A binder for this site has to satisfy two kinds of chemistry at once. The target, a HigA family addiction module antidote protein from Paenibacillus, places nonpolar side chains next to a run of acidic ones. Covering the former means shedding water, while the latter need to stay solvated or find polar partners.

Target sequence: MSLSNQYKAGVAIPPGETIQEVIEDREITVIQLAKGIELHEELTKGLLTGKVRITPDIANRLEQFLEIGHSFWLNLERNYNETLLRLWDQNMAVNGGEGAE

The starting design was an 80-residue minibinder: MKSLKEKIYEELGDFFREKAAKVENPELVRIFQRRVYRFLDEEIEEIDDDDEDDEEKLEELLAEHKEYIQQLFSQFPDEQ

Folding the sequences together gives this model.
């Protein structure tokens, strides 16, 4: 059992960080993003912070505005959730053997 | 003579370029490359340059980052 691996295996990057990097590189503000994808600012901020998941509708809106395919955005969301589940399984196995629930 | 760190960067760089060659989005490739090398730089700083025969650590580091690179590029659709 390795204590060092419990916290370093946690490279689970929310899809919102990828959105953030794209708009930062393009010098697009959060307000411009919200207008471009036709969502309220609070919902848009939730996407960027990972509090709001990428639905198929949001993925299509991102595709139309950013010209990055909706399947990419949906795959980001799916891979993020799968990574979270893997990390939780690893953490449960290391931290006490409660077993997978 | 290549150091342990140089071998890691060389192998992961080759692996990244191999996966990136199949993708027609240089913007996302640049973002992924920046992210991968940031993580690699952080973990490499934790490895002593003096060779301690830590082949197991090297293999784990390589496998871990190769898996991460595979995950990043799996997000691109195969047929679009």
């Amino acid at each position: 059992m390795s204590l060092s691996n419990q916290y370093k295996a946690g490279v689970a990057i929310p899809p919102g960080e990828t959105i953030q990097e794209v708009i930062e590189d393009r010098e697009i503000t959060v307000i411009q993003l919200a207008k471009g994808i036709e969502l309220h600012e609070e919902l848009t901020k939730g996407l960027l912070t990972g509090k709001v998941r990428i639905t198929p509708d949001i993925a299509n809106r991102l595709e139309q505005f950013l010209e990055i395919g909706h399947s990419f955005w949906l795959n980001l969301e799916r891979n993020y959730n799968e990574t979270l589940l893997r990390l939780w399984d690893q953490n449960m196995a290391v931290n006490g053997g409660e077993g997978a629930e | 003579m290549k150091s342990l760190k140089e071998k890691i960067y060389e192998e992961l760089g080759d692996f990244f370029r191999e996966k990136a060659a199949k993708v027609e989005n240089p913007e996302l490739v640049r973002i992924f490359q920046r992210r991968v090398y940031r993580f690699l730089d952080e973990e490499i700083e934790e490895i002593d340059d003096d060779d301690e025969d830590d082949e197991e650590k090297l293999e784990e580091l390589l496998a871990e980052h190769k898996e991460y690179i595979q995950q990043l590029f799996s997000q691109f659709p195969d047929e679009q």

It met the target mainly through its second and third helices. Each step edited the working design, the best binder so far, and was compared with it. Every structure and binding outcome described here was computed, and none was measured.

## Step 1: Position 79

Glu79→Met was predicted to be tolerated, with no appreciable change. This loop residue near the binder's C-terminus made no lasting contact with the target as either glutamate or methionine, so the added hydrophobic surface apparently had nothing to cover. The edit was not kept.

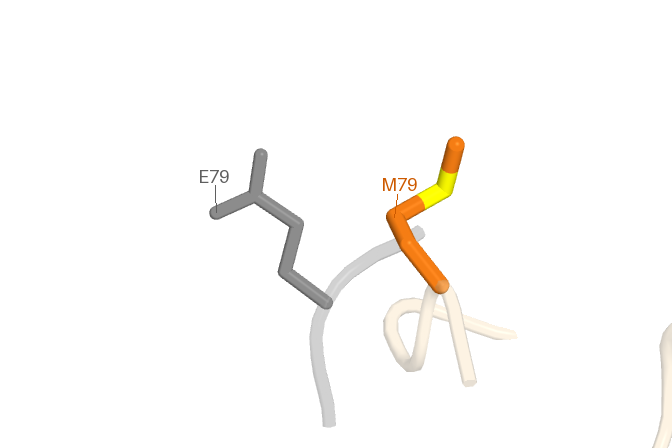
Glu79→Met, with the old binder laid onto the new pose, the old side chain gray and the new one orange; target residues, blue in the close-ups, are too distant to appear here. The close-ups each come from a single predicted structure, whose polar contacts are dashed; the description keeps to bonds found in a majority of the models.

## Step 2: Positions 27, 31, 35 and 71

Glu27→Tyr, Ile31→Val, Arg35→Trp and Gln71→Val were together predicted to be damaging. On helix 2, Tyr27 gave up a salt bridge with target Arg26 to lie against Glu21, Val22, Asp25 and Ile68, hydrogen bonding to Asp25. Val31 moved from target Glu21 and Val22 to Thr18 and Leu76. Trp35 lost arginine's polar links to target Thr18 and Glu21, and Val71, on helix 3, lost a hydrogen bond to target Thr83.

The binder shifted, and its new contacts seemingly did not repay those lost. The starting design remained the working design.

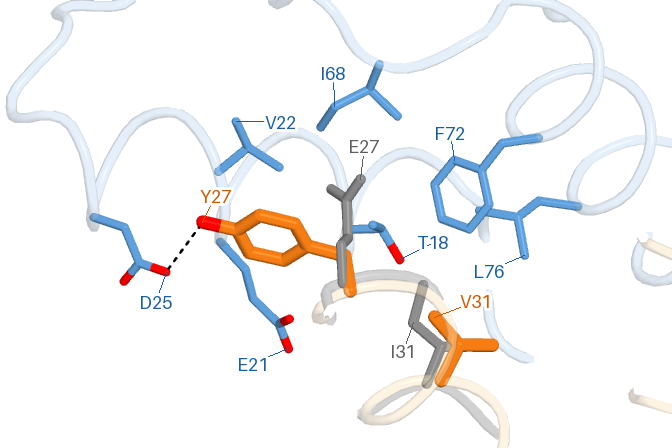
Glu27→Tyr and Ile31→Val near target Thr18, Glu21, Val22 and Asp25, with the old binder laid onto the new pose.

## Step 3: Positions 28, 31, 71 and 75

The combination of Leu28→Val, Ile31→Asn, Gln71→Trp and Gln75→Leu was predicted to be severely damaging. The variant could not be placed reliably, so only the old contacts offer clues. Leu28 had covered target Ile68 and Phe72, and Ile31 had covered Glu21 and Val22. Gln71 had bonded to target Thr83, and Gln75 had rested on Phe72, Asn75 and Leu76. Disturbing both helices at once may have been too much, and the set was dropped.

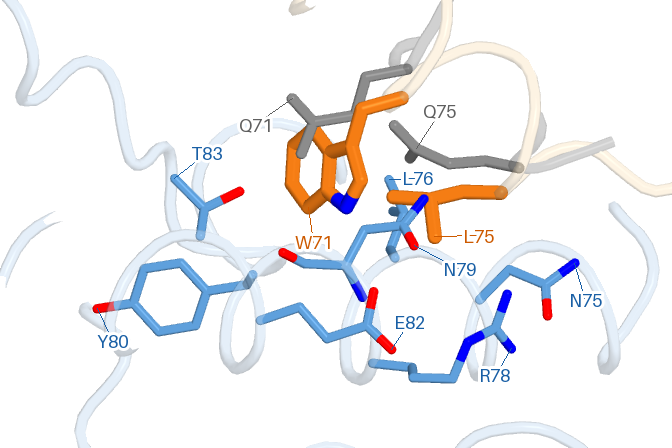
Gln75→Leu and Gln71→Trp near target Asn75, Leu76, Asn79 and Thr83, with the variant laid onto the earlier pose.

## Step 4: Position 39

Phe39→Ser left predicted binding about the same and was thus tolerated. The phenyl ring on helix 2 had leaned on target Ile13, whereas serine hydrogen bonded to the backbone of target Tyr7. One interaction may have offset the other. With no gain, Phe39 stayed.

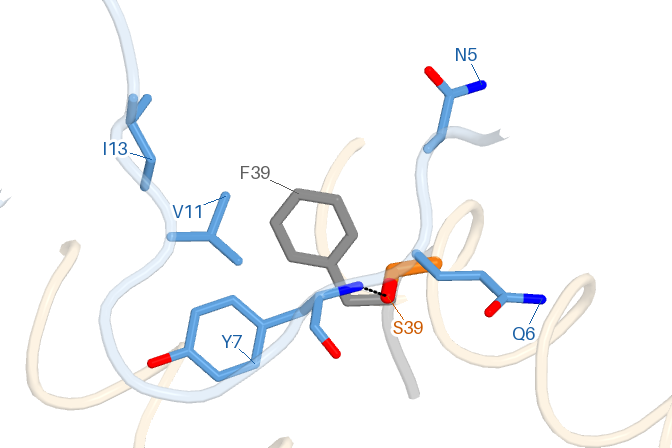
Phe39→Ser with target Tyr7, Val11 and Ile13.

## Step 5: Positions 25, 27, 34 and 76

Severe damage was predicted for Asn25→Asp, Glu27→Asp, Arg34→Glu and Phe76→Lys, and no trustworthy pose emerged. Arg34 had paired with target Glu21 and Asp25, so a glutamate there would be expected to repel them. The other edits shortened the partner of target Arg26 and put charges on loop residues that had grazed target Ile68 (Asn25) or covered target Phe72 (Phe76). Their separate effects were unknown, and all were discarded.

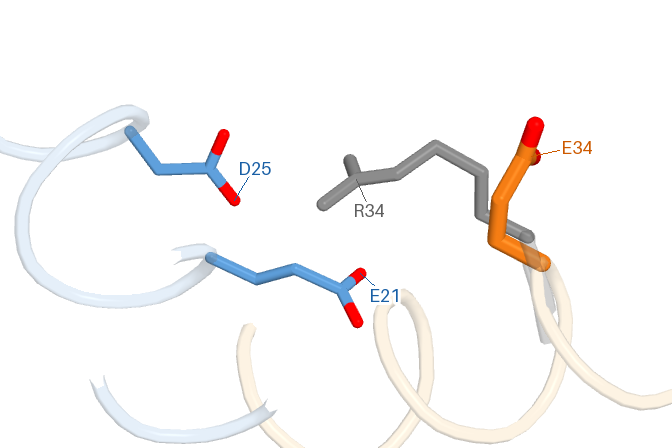
Arg34→Glu beside target Glu21 and Asp25, with the variant laid onto the earlier pose.

## Step 6: Position 35

On its own, Arg35→Trp was predicted to be severely damaging. Arginine had packed against target Ile13, donated a hydrogen bond to Thr18 and formed a salt bridge with Glu21. Tryptophan touched the same residues but made neither polar bond. Covering polar groups without satisfying them is usually costly, which probably explains the result. Arg35 was retained.

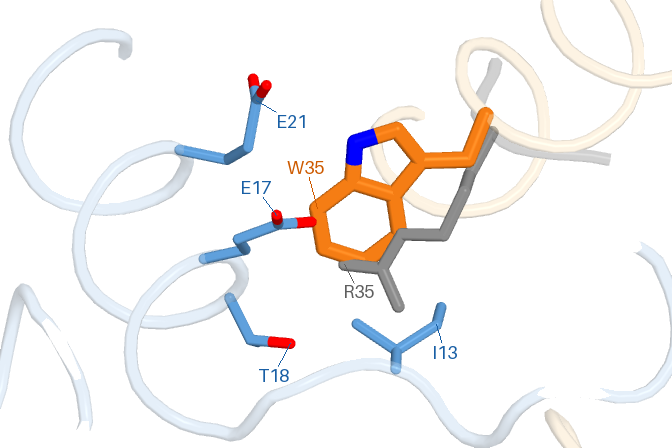
Arg35→Trp among target Ile13, Glu17, Thr18 and Glu21.

## Step 7: Positions 28, 39, 43 and 71

Leu28→Ile, Phe39→Leu, Glu43→Trp and Gln71→Asn proved damaging in the prediction. Ile28 kept target Phe72 but let go of Ile68, Leu39 no longer held target Ile13, and Trp43 moved from target Lys8 to Tyr7. Asn71, a methylene shorter than glutamine, lost the bond to target Thr83 and only brushed Val11. Binder Pro77 also left target Ser71. Several small losses may have added up, and the working design stood.

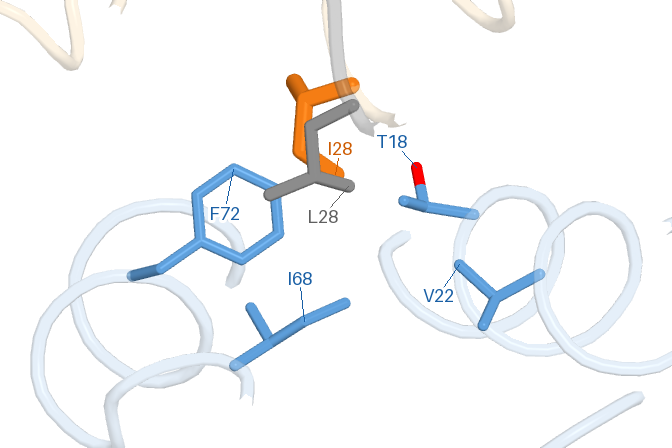
Leu28→Ile near target Val22, Ile68 and Phe72.

## Step 8: Positions 35, 46, 71 and 75

Arg35→Gly, Glu46→Asp, Gln71→Gly and Gln75→Arg were jointly predicted to be severely damaging, leaving no dependable model of the complex. The glycines removed the side chains that had bonded to target Thr18, Glu21 and Thr83, and glycine also tends to destabilize helices. Asp46 shortened the partner of target Lys8, while Arg75 introduced a charge where glutamine had met target Phe72 and Leu76. Any of these could have contributed, and none was kept.

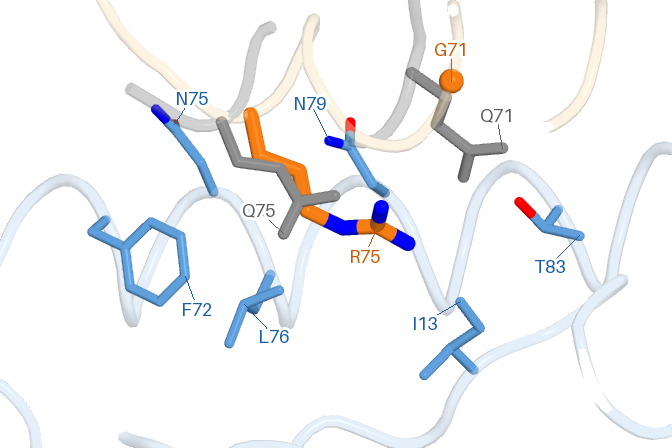
Gln75→Arg and Gln71→Gly near target Phe72, Leu76, Asn79 and Thr83.

## Step 9: Position 75

Gln75→Ala was predicted to be advantageous. Alanine, near the end of helix 3, preserved the packing against target Phe72 and Leu76 and the backbone hydrogen bond to target Asn75, giving up only the packing against that asparagine. The glutamine amide thus seemed dispensable. A methyl group suits a nonpolar surface, favors a helix and has little flexibility to lose on binding. Ala75 entered the working design.

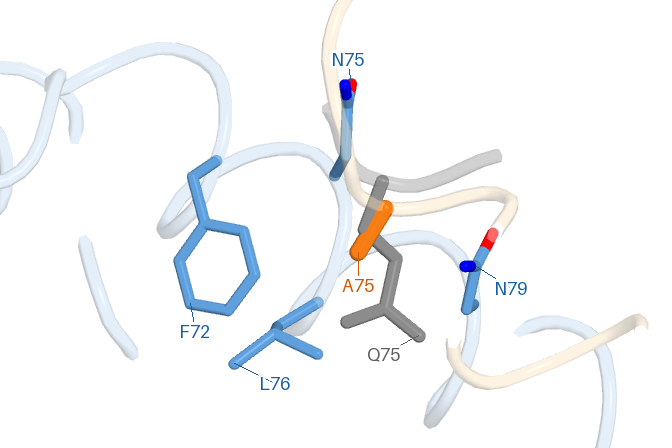
Gln75→Ala facing target Phe72, Asn75, Leu76 and Asn79.

## Step 10: Positions 60 and 65

As a pair, Glu60→Lys and His65→Tyr were predicted to be advantageous. Both lay on helix 3. Glu60 had lacked a stable partner, but lysine reached target Tyr7. Tyrosine rested on target Ala9 as histidine had, and binder Phe39 gained contact with target Lys8. Fuller coverage of the target's N-terminal stretch may have helped, though neither edit could be credited alone. Both were carried forward.

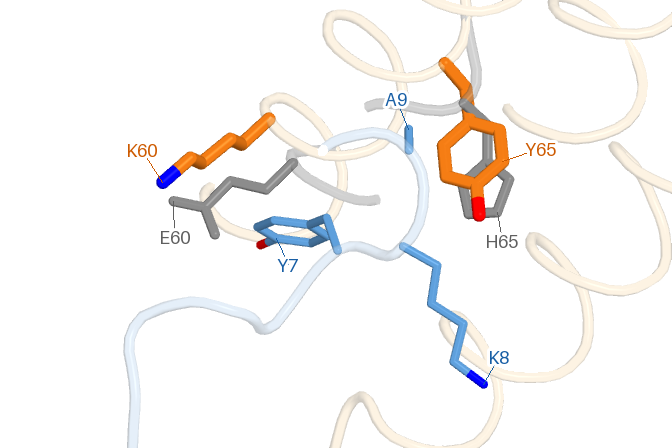
His65→Tyr and Glu60→Lys with target Tyr7, Lys8 and Ala9.

## Step 11: Positions 31, 34, 42 and 43

Ile31→Met, Arg34→His, Glu42→Tyr and Glu43→Leu, all on helix 2, were predicted to be severely damaging. Met31 kept isoleucine's contacts and added target Thr18, but the other new side chains found no steady partner. Gone were the salt bridges from Arg34 to target Glu21 and Asp25 and from Glu42 to target Lys8, along with the hydrogen bond from Glu43 to the Lys8 backbone. Binder Glu27 also came close to the like-charged target Asp25. Poorer charge matching was a plausible cause, and the set was rejected.

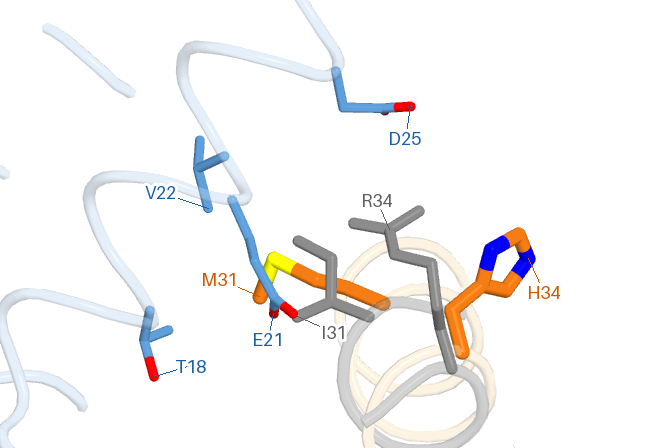
Ile31→Met and Arg34→His with target Thr18, Glu21, Val22 and Asp25.

## Step 12: Positions 35, 61, 68 and 77

For Arg35→Tyr, Leu61→Met, Tyr68→Arg and Pro77→Ile, the predicted effect was severely damaging. Tyr35 abandoned target Thr18 and Glu21 for Ile13, Leu76 and a hydrogen bond to Asn79. Met61 lost target Tyr7, Arg68 moved from target Ala9 to Tyr7, and Ile77 lost target Ser71. The binder settled into a different pose. As in step 6, an aromatic ring at position 35 failed to reproduce arginine's bonds, although here it was only one possible cause. The working design was unchanged.

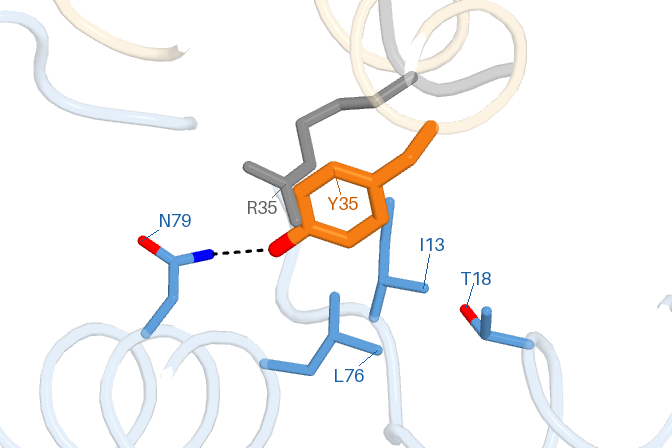
Arg35→Tyr with target Ile13, Thr18, Leu76 and Asn79, the old binder laid onto the new pose.

## Step 13: Positions 28 and 35

Leu28→Phe with Arg35→Asn was predicted to be severely damaging. Phe28 touched target Ile68 but lost Phe72. Asn35 kept the hydrogen bond to target Thr18 and lay against Glu17 and Glu21, with no charge to form a salt bridge. The pose moved, and the binder lost contacts with target Lys8 and Ala9. Preserving the Thr18 bond was apparently not enough, and neither edit was kept.

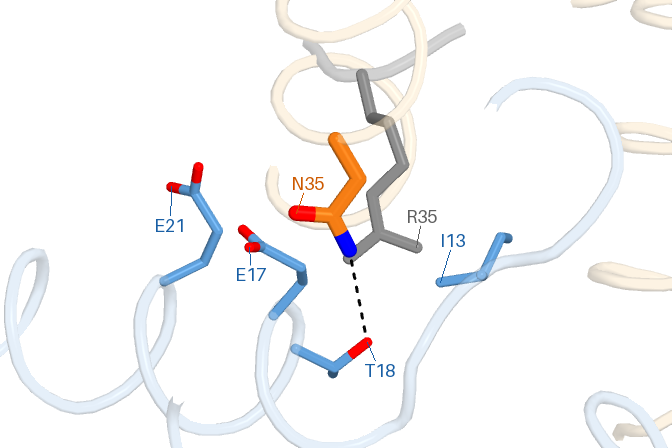
Arg35→Asn among target Ile13, Glu17, Thr18 and Glu21.

## Step 14: Position 35

Alone, Arg35→Gln was predicted to be damaging. Glutamine bonded to target Thr18 and packed against Ile13, but the salt bridge with Glu21 disappeared. Binder Tyr68 picked up target Val11, while Phe39 and Glu43 left target Lys8 and Tyr65 left target Ala9. The amide seemed only a partial substitute in this setting, so arginine stayed.

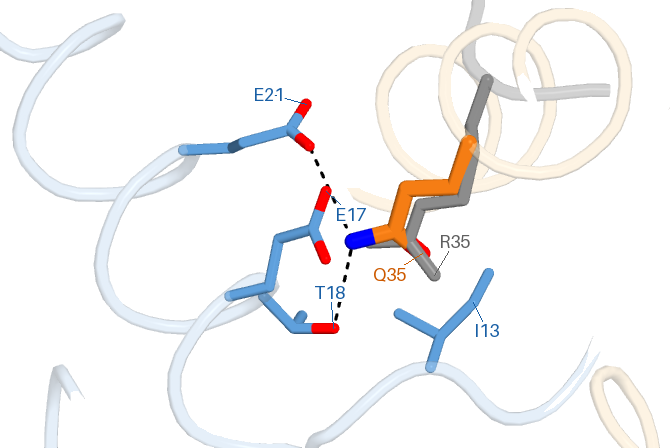
Arg35→Gln among target Ile13, Glu17, Thr18 and Glu21.

## Step 15: Position 79

Glu79→Met, now made in the updated working design, was again predicted to be tolerated, with essentially no effect. Neither side chain engaged the target in a sustained way, and Glu79 remained.

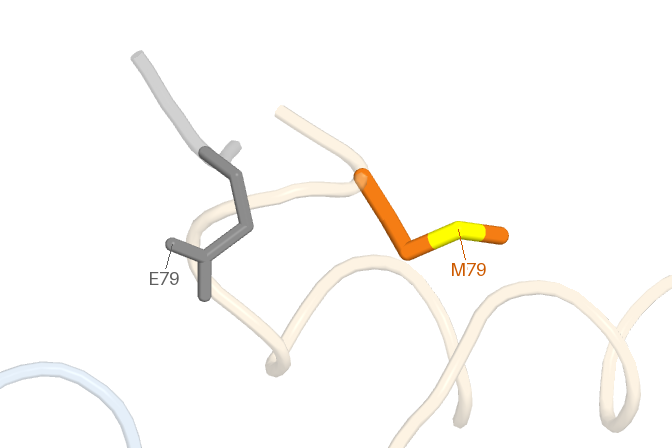
Glu79→Met, with the old binder laid onto the new pose and no target residue near enough to draw.

## Step 16: Positions 35, 46, 68 and 76

Arg35→Gln, Glu46→Gln, Tyr68→Leu and Phe76→Ile were together predicted to be advantageous. Gln35 again bonded to target Thr18 without a salt bridge, now packing against both Ile13 and Glu21. Leu68 left tyrosine's place on target Ala9 for Val11 and Ile13, a good match for an aliphatic side chain. Ile76 held target Phe72 as phenylalanine had, and position 46 had no steady partner before or after.

Elsewhere, binder Phe39 traded target Lys8 for Val11 and Glu17, and Glu64 reached target Gly10, while Leu28 lost target Ile68 and Tyr65 lost target Ala9. Since Gln35 alone had been damaging, the gain presumably depended on its companions, perhaps through repacking around target Val11 and Ile13. All four edits joined the working design.

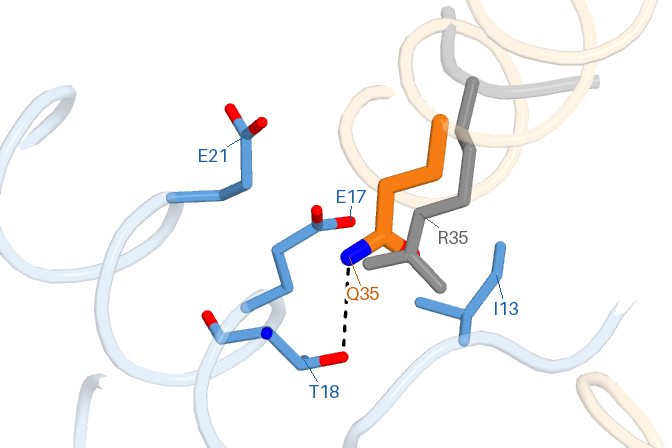
Arg35→Gln, one edit of this set, with target Ile13, Glu17, Thr18 and Glu21.

## Step 17: Positions 43 and 72

Glu43→Ser and Leu72→Gln were predicted to be severely damaging. Glu43 had only skimmed target Tyr7 and Val11, and Leu72 had only skimmed target Ile13 and Leu76. Ser43 bonded to the backbone of target Gly10, while Gln72 bonded to target Asn79 and the backbone of Phe72, Asn75 and Leu76. However, the binder shifted, and Gln35 lost target Ile13, Thr18 and Glu21. The new hydrogen bonds seemingly came at the expense of a better overall fit, and the pair was discarded.

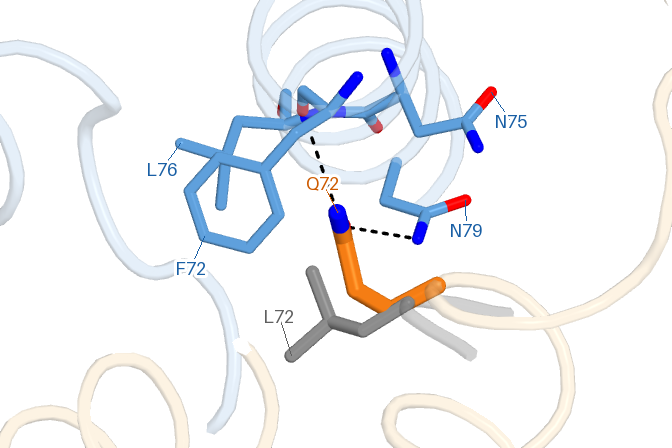
Leu72→Gln with target Phe72, Asn75, Leu76 and Asn79, the old binder laid onto the new pose.

## What this target wants

The best design was the one from step 16, carrying Arg35→Gln, Glu46→Gln, Glu60→Lys, His65→Tyr, Tyr68→Leu, Gln75→Ala and Phe76→Ile. It was predicted to bind far better than the starting design, with a confidently modelled interface.

Final sequence: MKSLKEKIYEELGDFFREKAAKVENPELVRIFQRQVYRFLDEEIEQIDDDDEDDEEKLEKLLAEYKELIQQLFSAIPDEQ

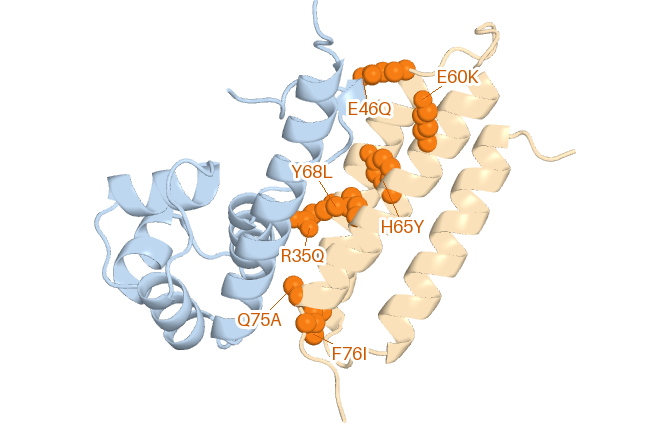
The final complex, with the target pale blue, the binder pale orange and side chains that differ from the start as orange spheres.

The predictions favored nonpolar cover for the target's hydrophobic patches. Binder Leu28, Phe32, Ala75 and Ile76 gathered on target Phe72, and Ile31 covered target Val22. Binder Phe39, Tyr65 and Leu68 met target Val11, with Phe39 and Leu68 also reaching Ile13. Small size suited position 75, and position 39 had accepted serine in the starting design.

Around these patches, the favored design supplied complementary charges and hydrogen bonds. Binder Arg34 and Arg38 faced target Glu17, Glu21 and Asp25, while Glu27 and Glu64 paired with target Arg26 and Arg86. Binder Gln71 and Ser74 bonded to target Thr83 and Asn79. Position 35 did best with a long polar side chain bonded to target Thr18, either arginine or, alongside the other edits of step 16, glutamine.

The predictions argued against an aromatic ring at position 35 and, less directly because those edits came in groups, against replacing Arg34, Leu28 or Gln71. They also disfavored new contacts that came with a displaced binder, and offered nothing for added hydrophobicity at position 79, away from the target.